Nanobody design against an Enterococcus rhodanese domain-containing protein

The target is a rhodanese domain-containing protein from Enterococcus.

Target sequence: MRSMNVQDFQAIVGQKEVVILDIRDKGAFEEFHLPNAISMPTTSLPNRLHELDKETTYYVLSHSGRRSDIIAQFLNNEGFNAYHIIGGMKAFRQLAA

Starting nanobody, numbered sequentially rather than by an antibody scheme: QVQLVESGGGLVQAGGSLRLSCAASGSILDIGYAGWYRQAPGKQREVVATSWSGTDIGYADSVKGRFTISRDNDKNTVDLQMNNLKPEDTADYYCRALIRRAGRSSGTYWGQGTQVTVSS

The predicted pose of the binder on its target:
């Protein structure tokens, strides 16, 4: 299983090769999102796989981390390179505070 | 060795209901992602309902309020209840699922499809 804890994620966030797939709803994304994040809500993601690149590594970010595991697993089974961020945006923001 | 088999399609009058069922056969641990898709003649296949978890369920705007996706983990089935059907719902319907298996790699699978025709 491909996963990353928020401490390791914090060390790399902001680098241009770090592309975040933000699976929260669009409203949450528009209110606040991390650098290099793409808004890809879970309800639209299965129709939007053609927008993703199979050579890019994606870091799947949800609110609490519960949904990102299954989404990263789905993407990896479709031939993409994906990690899920354990604890999600909530854990990341708590660490950064 | 894993198969997804759809059933429940057919001909129905506008305003009617159908229940589609997708059964996973073979030796499986569980169903992860599950979704129902449709493809109308001359159009691209589109997702109409998704279930990433019991509480993470989504619907296309065109079916919201009329279609309901549900799971039965004991039977390894994923159903789509379709109410208030309209002629524009006419399509081939496909299920897609991420299947997890003990001692084997997981995979995503498509069903063979079931035809739904809604007459006016």
């Amino acid at each position: 299983m491909r996963s990353m804890n928020v401490q390791d994620f914090q060390a790399i966030v902001g680098q241009k090769e770090v592309v975040i797939l933000d699976i929260r709803d669009k409203g949450a994304f528009e209110e606040f999102h991390l650098p290099n994040a793409i808004s890809m809500p879970t309800t639209s993601l299965p129709n939007r796989l053609h927008e993703l690149d199979k050579e890019t590594t994606y870091y799947v970010l949800s609110h609490s981390g519960r949904r990102s595991d299954i989404i990263a697993q789905f993407l990896n089974n479709e031939g993409f390179n994906a990690y899920h961020i354990i604890g999600g945006m909530k854990a990341f923001r708590q660490l950064a505070a | 060795q894993v198969q997804l088999v759809e059933s429940g399609g057919g001909l129905v009058q506008a305003g009617g209901s159908l229940r589609l069922s997708c059964a996973a056969s073979g030796s499986i641990l569980d169903i992860g992602y599950a979704g129902w898709y449709r493809q109308a003649p001359g159009k691209q296949r589109e997702v109409v309902a998704t279930s990433w978890s019991g509480t993470d369920i989504g619907y296309a705007d065109s079916v919201k309020g009329r279609f309901t996706i549900s799971r039965d983990n004991d039977k390894n089935t994923v159903d789509l209840q379709m109410n208030n059907l309209k002629p524009e719902d006419t399509a081939d319907y496909y299920c897609r699922a991420l299947i997890r298996r003990a001692g084997r790699s997981s995979g995503t699978y498509w069903g063979q499809g079931t035809q739904v025709t809604v007459s006016s």

Nothing here is measured in the lab: the structures are computed, and each outcome reflects how a prediction rates the interface.

The first mutant, with the starting nanobody as the template, is Y33V/W52S. Y33 in CDR1 rests against the target's P46 and F74. W52 in CDR2 lies across target residues T42, L45, P46, I70, I71 and F74, and hydrogen-bonds to the T42 backbone. The mutant ranks worse, and the prediction cannot place it reliably. Two small side chains probably cannot cover this largely hydrophobic patch as the rings do, though the loss cannot be divided between the swaps.

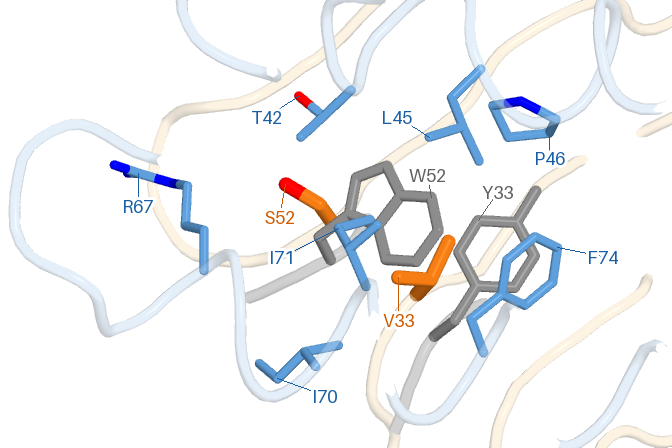
W52S and Y33V near the target's T42, P46, I70 and F74, with old side chains in gray, new ones in orange and target residues in blue. Throughout, dashed lines are the polar contacts of just the one model drawn; the text goes by what most predictions agree on, which may be fewer bonds.

G32F puts an aromatic ring in CDR1, where the glycine only grazes the target's I70. This ranks worse than the template. No dependable binding arrangement emerges, so there are no new contacts to read, but a large rigid ring may not fit here.

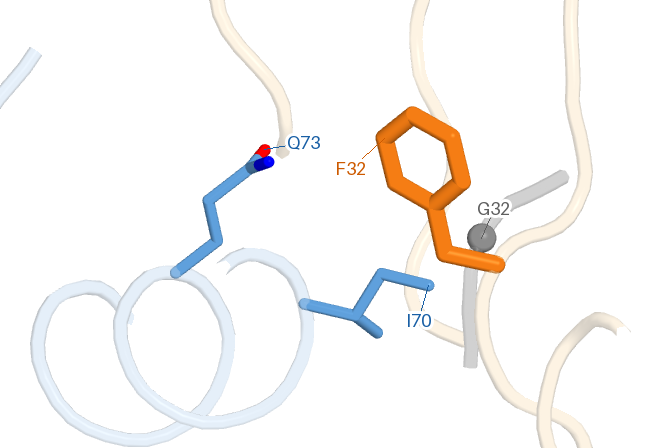
G32F beside target residues I70 and Q73.

G32L replaces the same glycine, at the edge of the target's I70, with a branched aliphatic side chain. The mutant ranks far better and becomes the template. L32 itself only brushes the target's I70 and Q73, but other contacts shift. The binder's L98 now reaches F74 and its S106 hydrogen-bonds to Q73, while hydrogen bonds from the binder's V47 backbone to N47 and from its T108 to E78 disappear. Leucine may steady the loop and help seat CDR3 against the target helix, without the rigid bulk of phenylalanine.

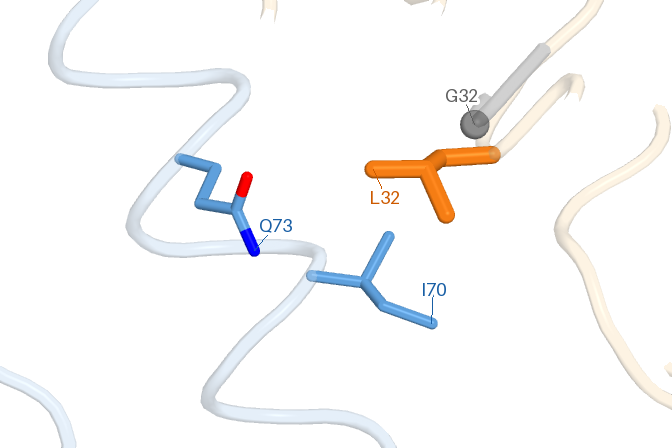
G32L beside target residues I70 and Q73.

S106L changes the CDR3 serine that hydrogen-bonds to the target's Q73. It ranks far worse. The leucine still leans on Q73 but has no hydroxyl to offer its amide, which suggests that a small polar partner suits this spot more than nonpolar contact does.

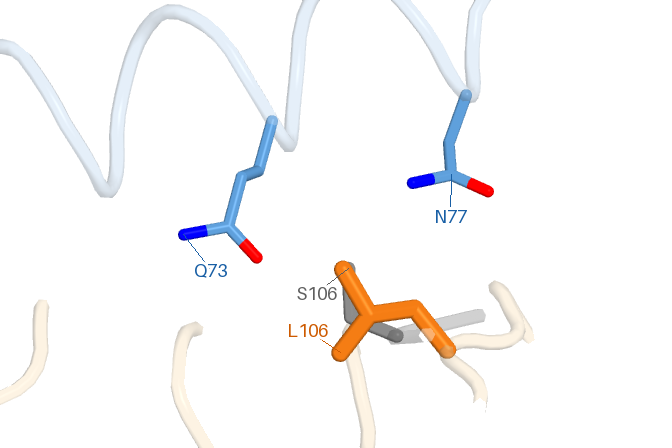
S106L with target residues Q73 and N77.

G58H/L98S alters two loops. G58 in CDR2 just skims the target's T43, and L98 in CDR3 sits against Q73, F74 and N77. Together the swaps rank far worse than the template. H58 presses on T43, and S98 keeps contact with F74 and hydrogen-bonds to N77. The binder's L32 moves closer to Q73, and its R100 and T108 gain hydrogen bonds to Q73 and E78. At the target's T42, however, the binder's W52 loses its contact and both W52 and D56 lose their hydrogen bonds. Histidine may push CDR2 off T42, or serine may cover the helix too thinly, and either could outweigh the added polar contacts.

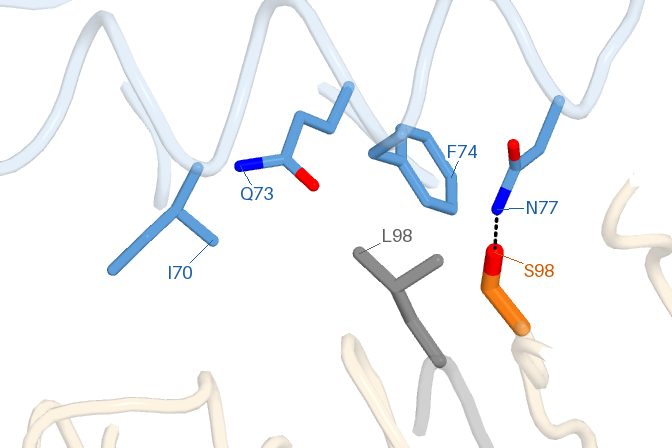
L98S with target residues I70, Q73, F74 and N77.

D56N removes the charge from a CDR2 aspartate that hydrogen-bonds to the target's T42 and forms a salt bridge with R67. The result ranks worse. N56 hydrogen-bonds to both residues, but a neutral amide cannot form the salt bridge, which is the likely cost.

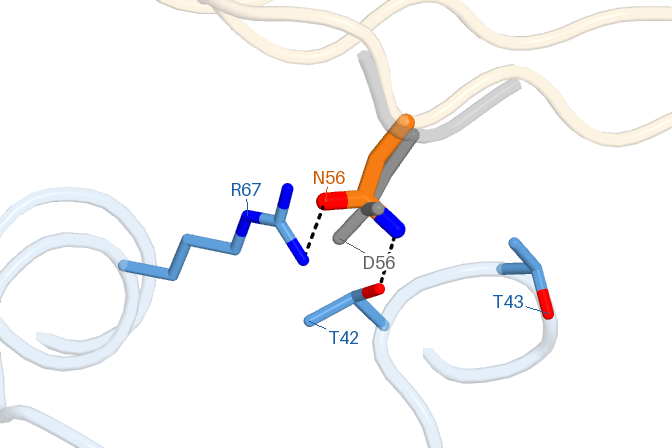
D56N with target residues T42, T43 and R67.

D56E lengthens that aspartate, the partner of the target's T42 and R67, by one carbon and keeps its charge. This mutant also ranks worse. E56 retains the hydrogen bond and the salt bridge and lies along R67, and the binder's V47 gains contact with the target's P46. The contacts do not explain the drop, though a longer, more flexible side chain may be harder to hold in place.

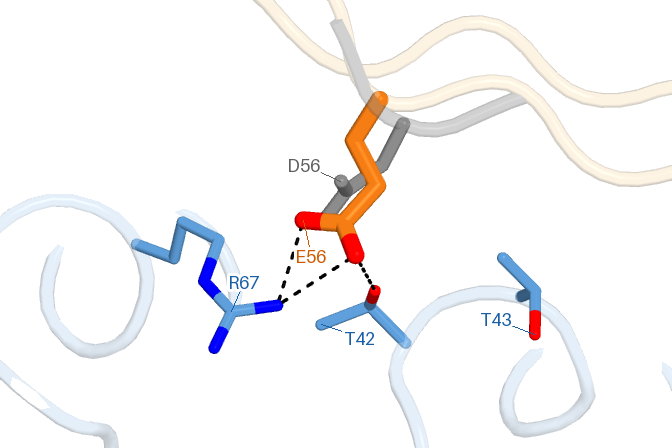
D56E with target residues T42, T43 and R67.

D56Q changes both length and charge at the same site between the target's T42 and R67. Again the mutant ranks below the template. Q56 touches both residues and hydrogen-bonds to R67, but the salt bridge and the T42 hydrogen bond are gone. Taken together, these swaps suggest that the site wants both the negative charge and the short reach of aspartate, so D56 stays.

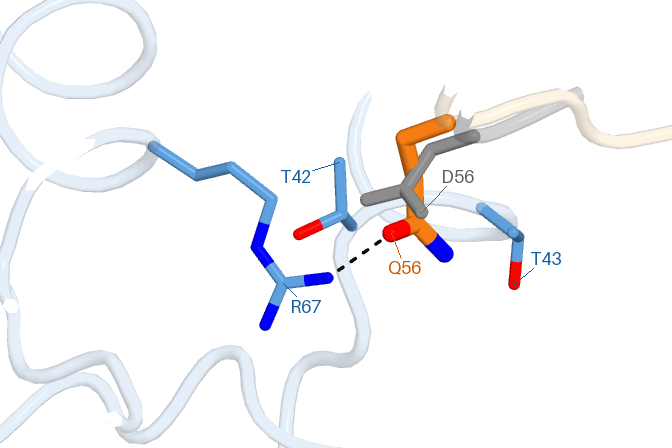
D56Q with target residues T42, T43 and R67.

In T50S/S106Y, the CDR2 threonine that rests on the target's P46 loses a methyl group, and the serine bonded to Q73 becomes a large aromatic residue. The pair ranks far worse, and its position on the target is uncertain. Trouble with bulk at binder position 106 would agree with S106L, but thinner contact with P46 may also contribute.

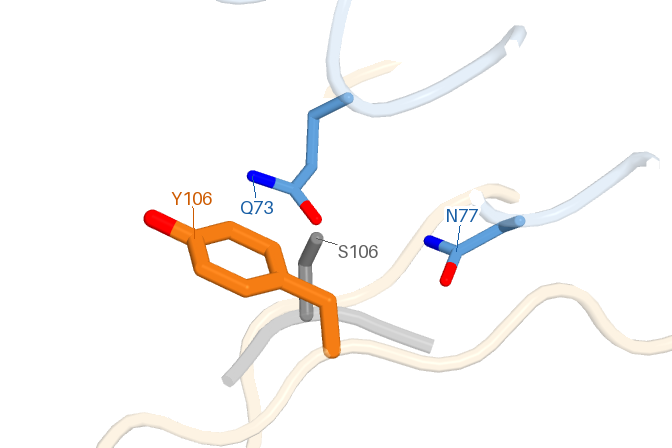
S106Y with target residues Q73 and N77.

Y59Q/G107E changes a CDR2 tyrosine with no consistent target contact and a CDR3 glycine that lightly touches the target's N77. The mutant ranks better, and both swaps go into the template. Q59 only grazes T43, and E107 stays at the fringe of N77. Elsewhere, the binder's framework residue V47 meets P46 and regains its backbone hydrogen bond to N47, and its R96 settles against F74. The benefit seems indirect, perhaps a small change in how the nanobody sits, and neither swap can be credited alone.

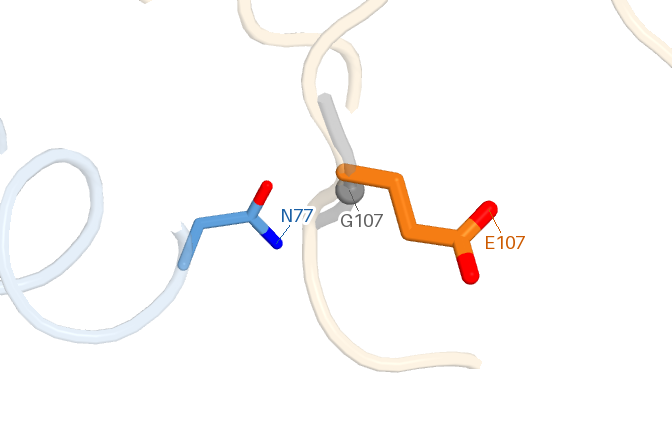
G107E next to the target's N77.

T108L replaces a CDR3 threonine that, in this template, lies against the target's N77 and hydrogen-bonds to it through the backbone. This ranks better and is carried forward. L108 keeps the backbone bond and spreads over F74, N77 and E78, while the binder's R96 gives up its contact with F74. A backbone bond needs no side-chain hydroxyl, so the likely gain is a longer nonpolar side chain that reaches the F74 ring at little cost.

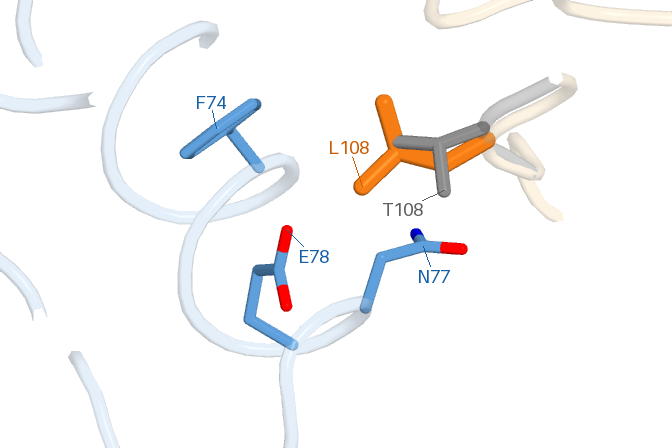
T108L with target residues F74, N77 and E78.

L29I exchanges a CDR1 leucine, which has no regular contact with the target, for its isomer. The mutant ranks about level with the template, which keeps L29. I29 also stays clear of the target, so the change in branching probably matters little to the interface.

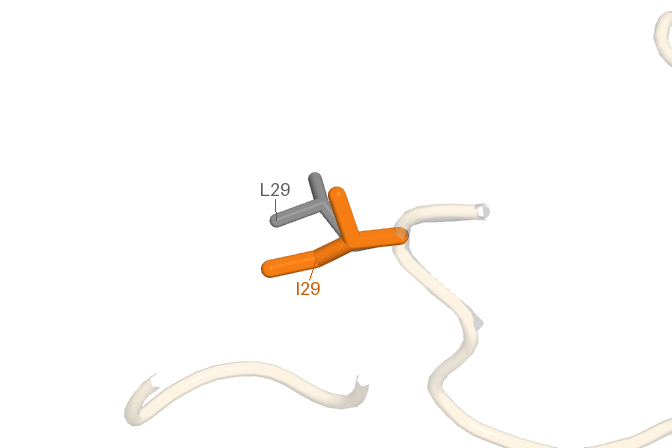
L29I, with no target residue close enough to be drawn.

G54D adds a negative charge at a CDR2 glycine that makes no lasting target contact. The ranking is essentially unchanged, and the swap is not kept. D54 finds no steady partner on the target, which probably explains why the charge has so little effect.

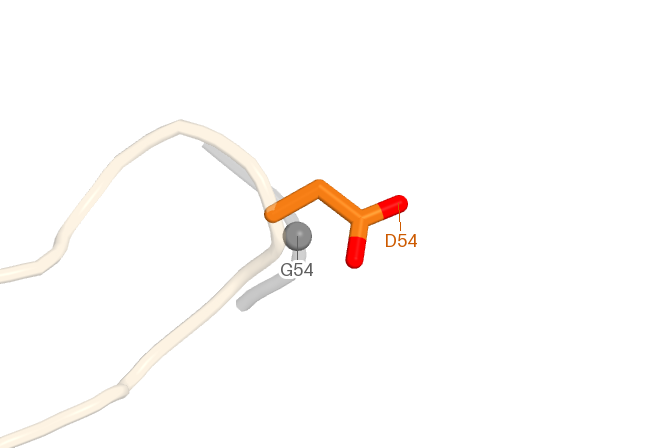
G54D, with no target residue near enough to appear.

L32Y/L98N replaces two binder leucines: L32, which brushes the target's I70 and Q73, and L98, which covers Q73, F74 and N77. This combination ranks far worse and yields no trustworthy placement. It echoes both the aromatic ring of G32F and the polar swap in G58H/L98S, so either change, or both, could be responsible.

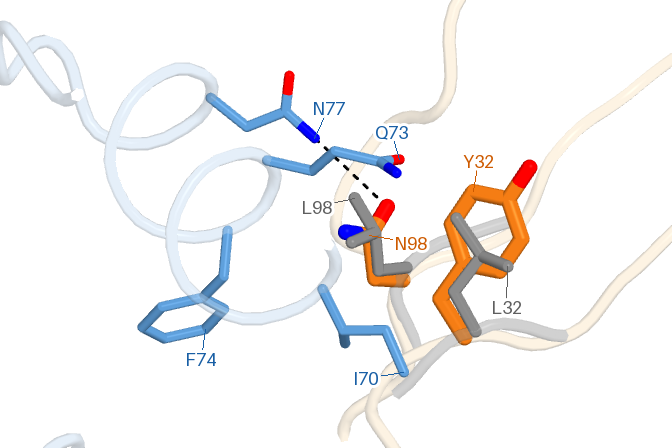
L98N and L32Y with target residues I70, Q73, F74 and N77.

L32G/S53E returns binder position 32, beside the target's I70 and Q73, to glycine and puts glutamate at a CDR2 serine with no stable target contact. Against the template it ranks far worse. G32 only skims I70, and E53 lies against that same residue. The binder's V47 loses its backbone hydrogen bond to N47, and its L98 loses contact with N77. Undoing G32L is a plausible cause, given that swap's effect on its own, but a charge beside the nonpolar I70 may hurt too.

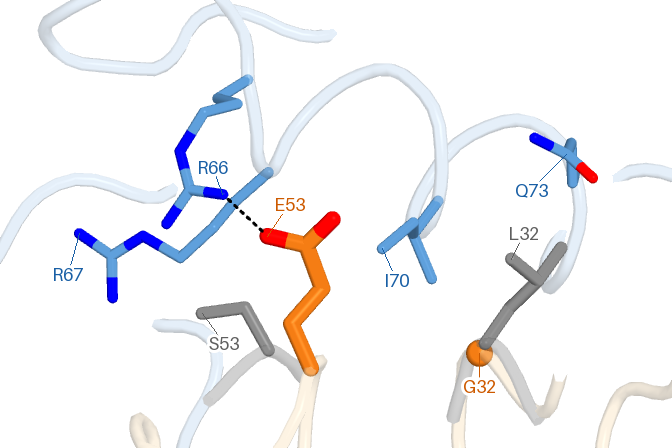
S53E and L32G with target residues R66, R67, I70 and Q73.

G58Q gives a long polar side chain to the CDR2 glycine that skims the target's T43. The mutant ranks worse. Q58 presses on T43, and the binder's D56 no longer sits as snugly against T42. Contacts with T42 also suffer in G58H/L98S, so a sizeable side chain here probably nudges CDR2 away from it.

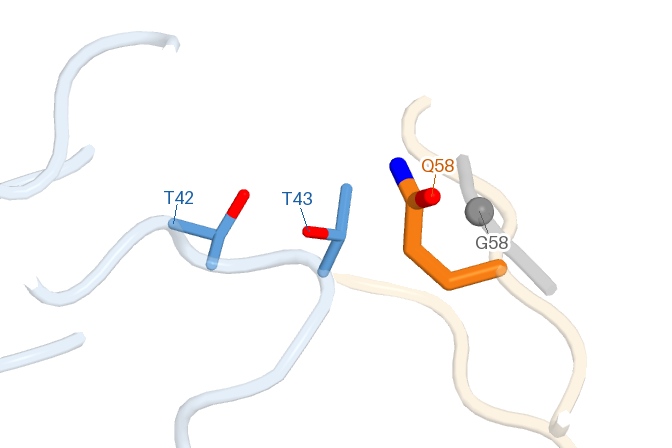
G58Q with target residues T42 and T43.

The best design overall is the last template, G32L/Y59Q/G107E/T108L. It ranks far better than the starting nanobody, and its interface is predicted with confidence.

Final sequence: QVQLVESGGGLVQAGGSLRLSCAASGSILDILYAGWYRQAPGKQREVVATSWSGTDIGQADSVKGRFTISRDNDKNTVDLQMNNLKPEDTADYYCRALIRRAGRSSELYWGQGTQVTVSS

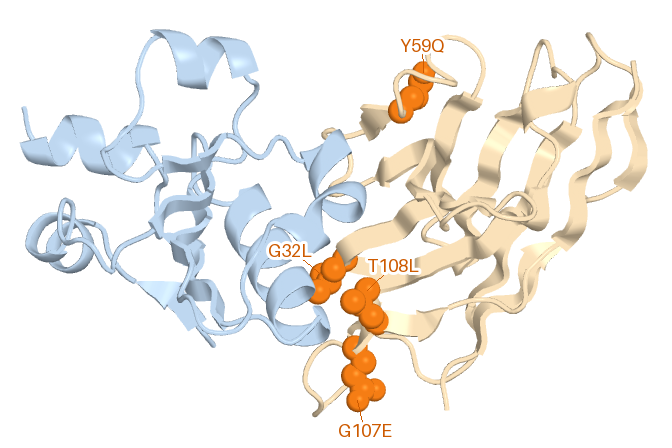
The whole final complex, with the target in pale blue, the binder in pale orange and the side chains that differ from the start as orange spheres.

Against this target, the predictions favor nonpolar cover over the helical patch around P46, I70 and F74, with short polar side chains at its edges. The binder's W52 spans the patch and bonds to the T42 backbone, and its Y33 rests on F74, although these rings are only tested as a pair. Leucines suit binder positions 98 and 108, both against the target's F74 and N77, with the more direct evidence at 108. Leucine is also favored at 32, despite its light contact. At the edges, the preferred binder residues are aspartate at 56, for the target's T42 and R67, and serine at 106, for Q73. The binder's R96 pairs with E78 and its V47 meets P46 and N47, but neither is varied. Q59 and E107 are favored together, apparently indirectly.

The predictions argue against an aromatic ring or glycine at binder position 32, a neutral or longer residue at 56, and bulk at 58 or 106. Shrinking Y33 and W52 or making 98 polar also looks unfavorable, on the evidence of paired swaps. The swaps at 29 and 54, away from the target, make little difference. Added contacts alone are a poor guide, since several mutants gain them and still rank worse.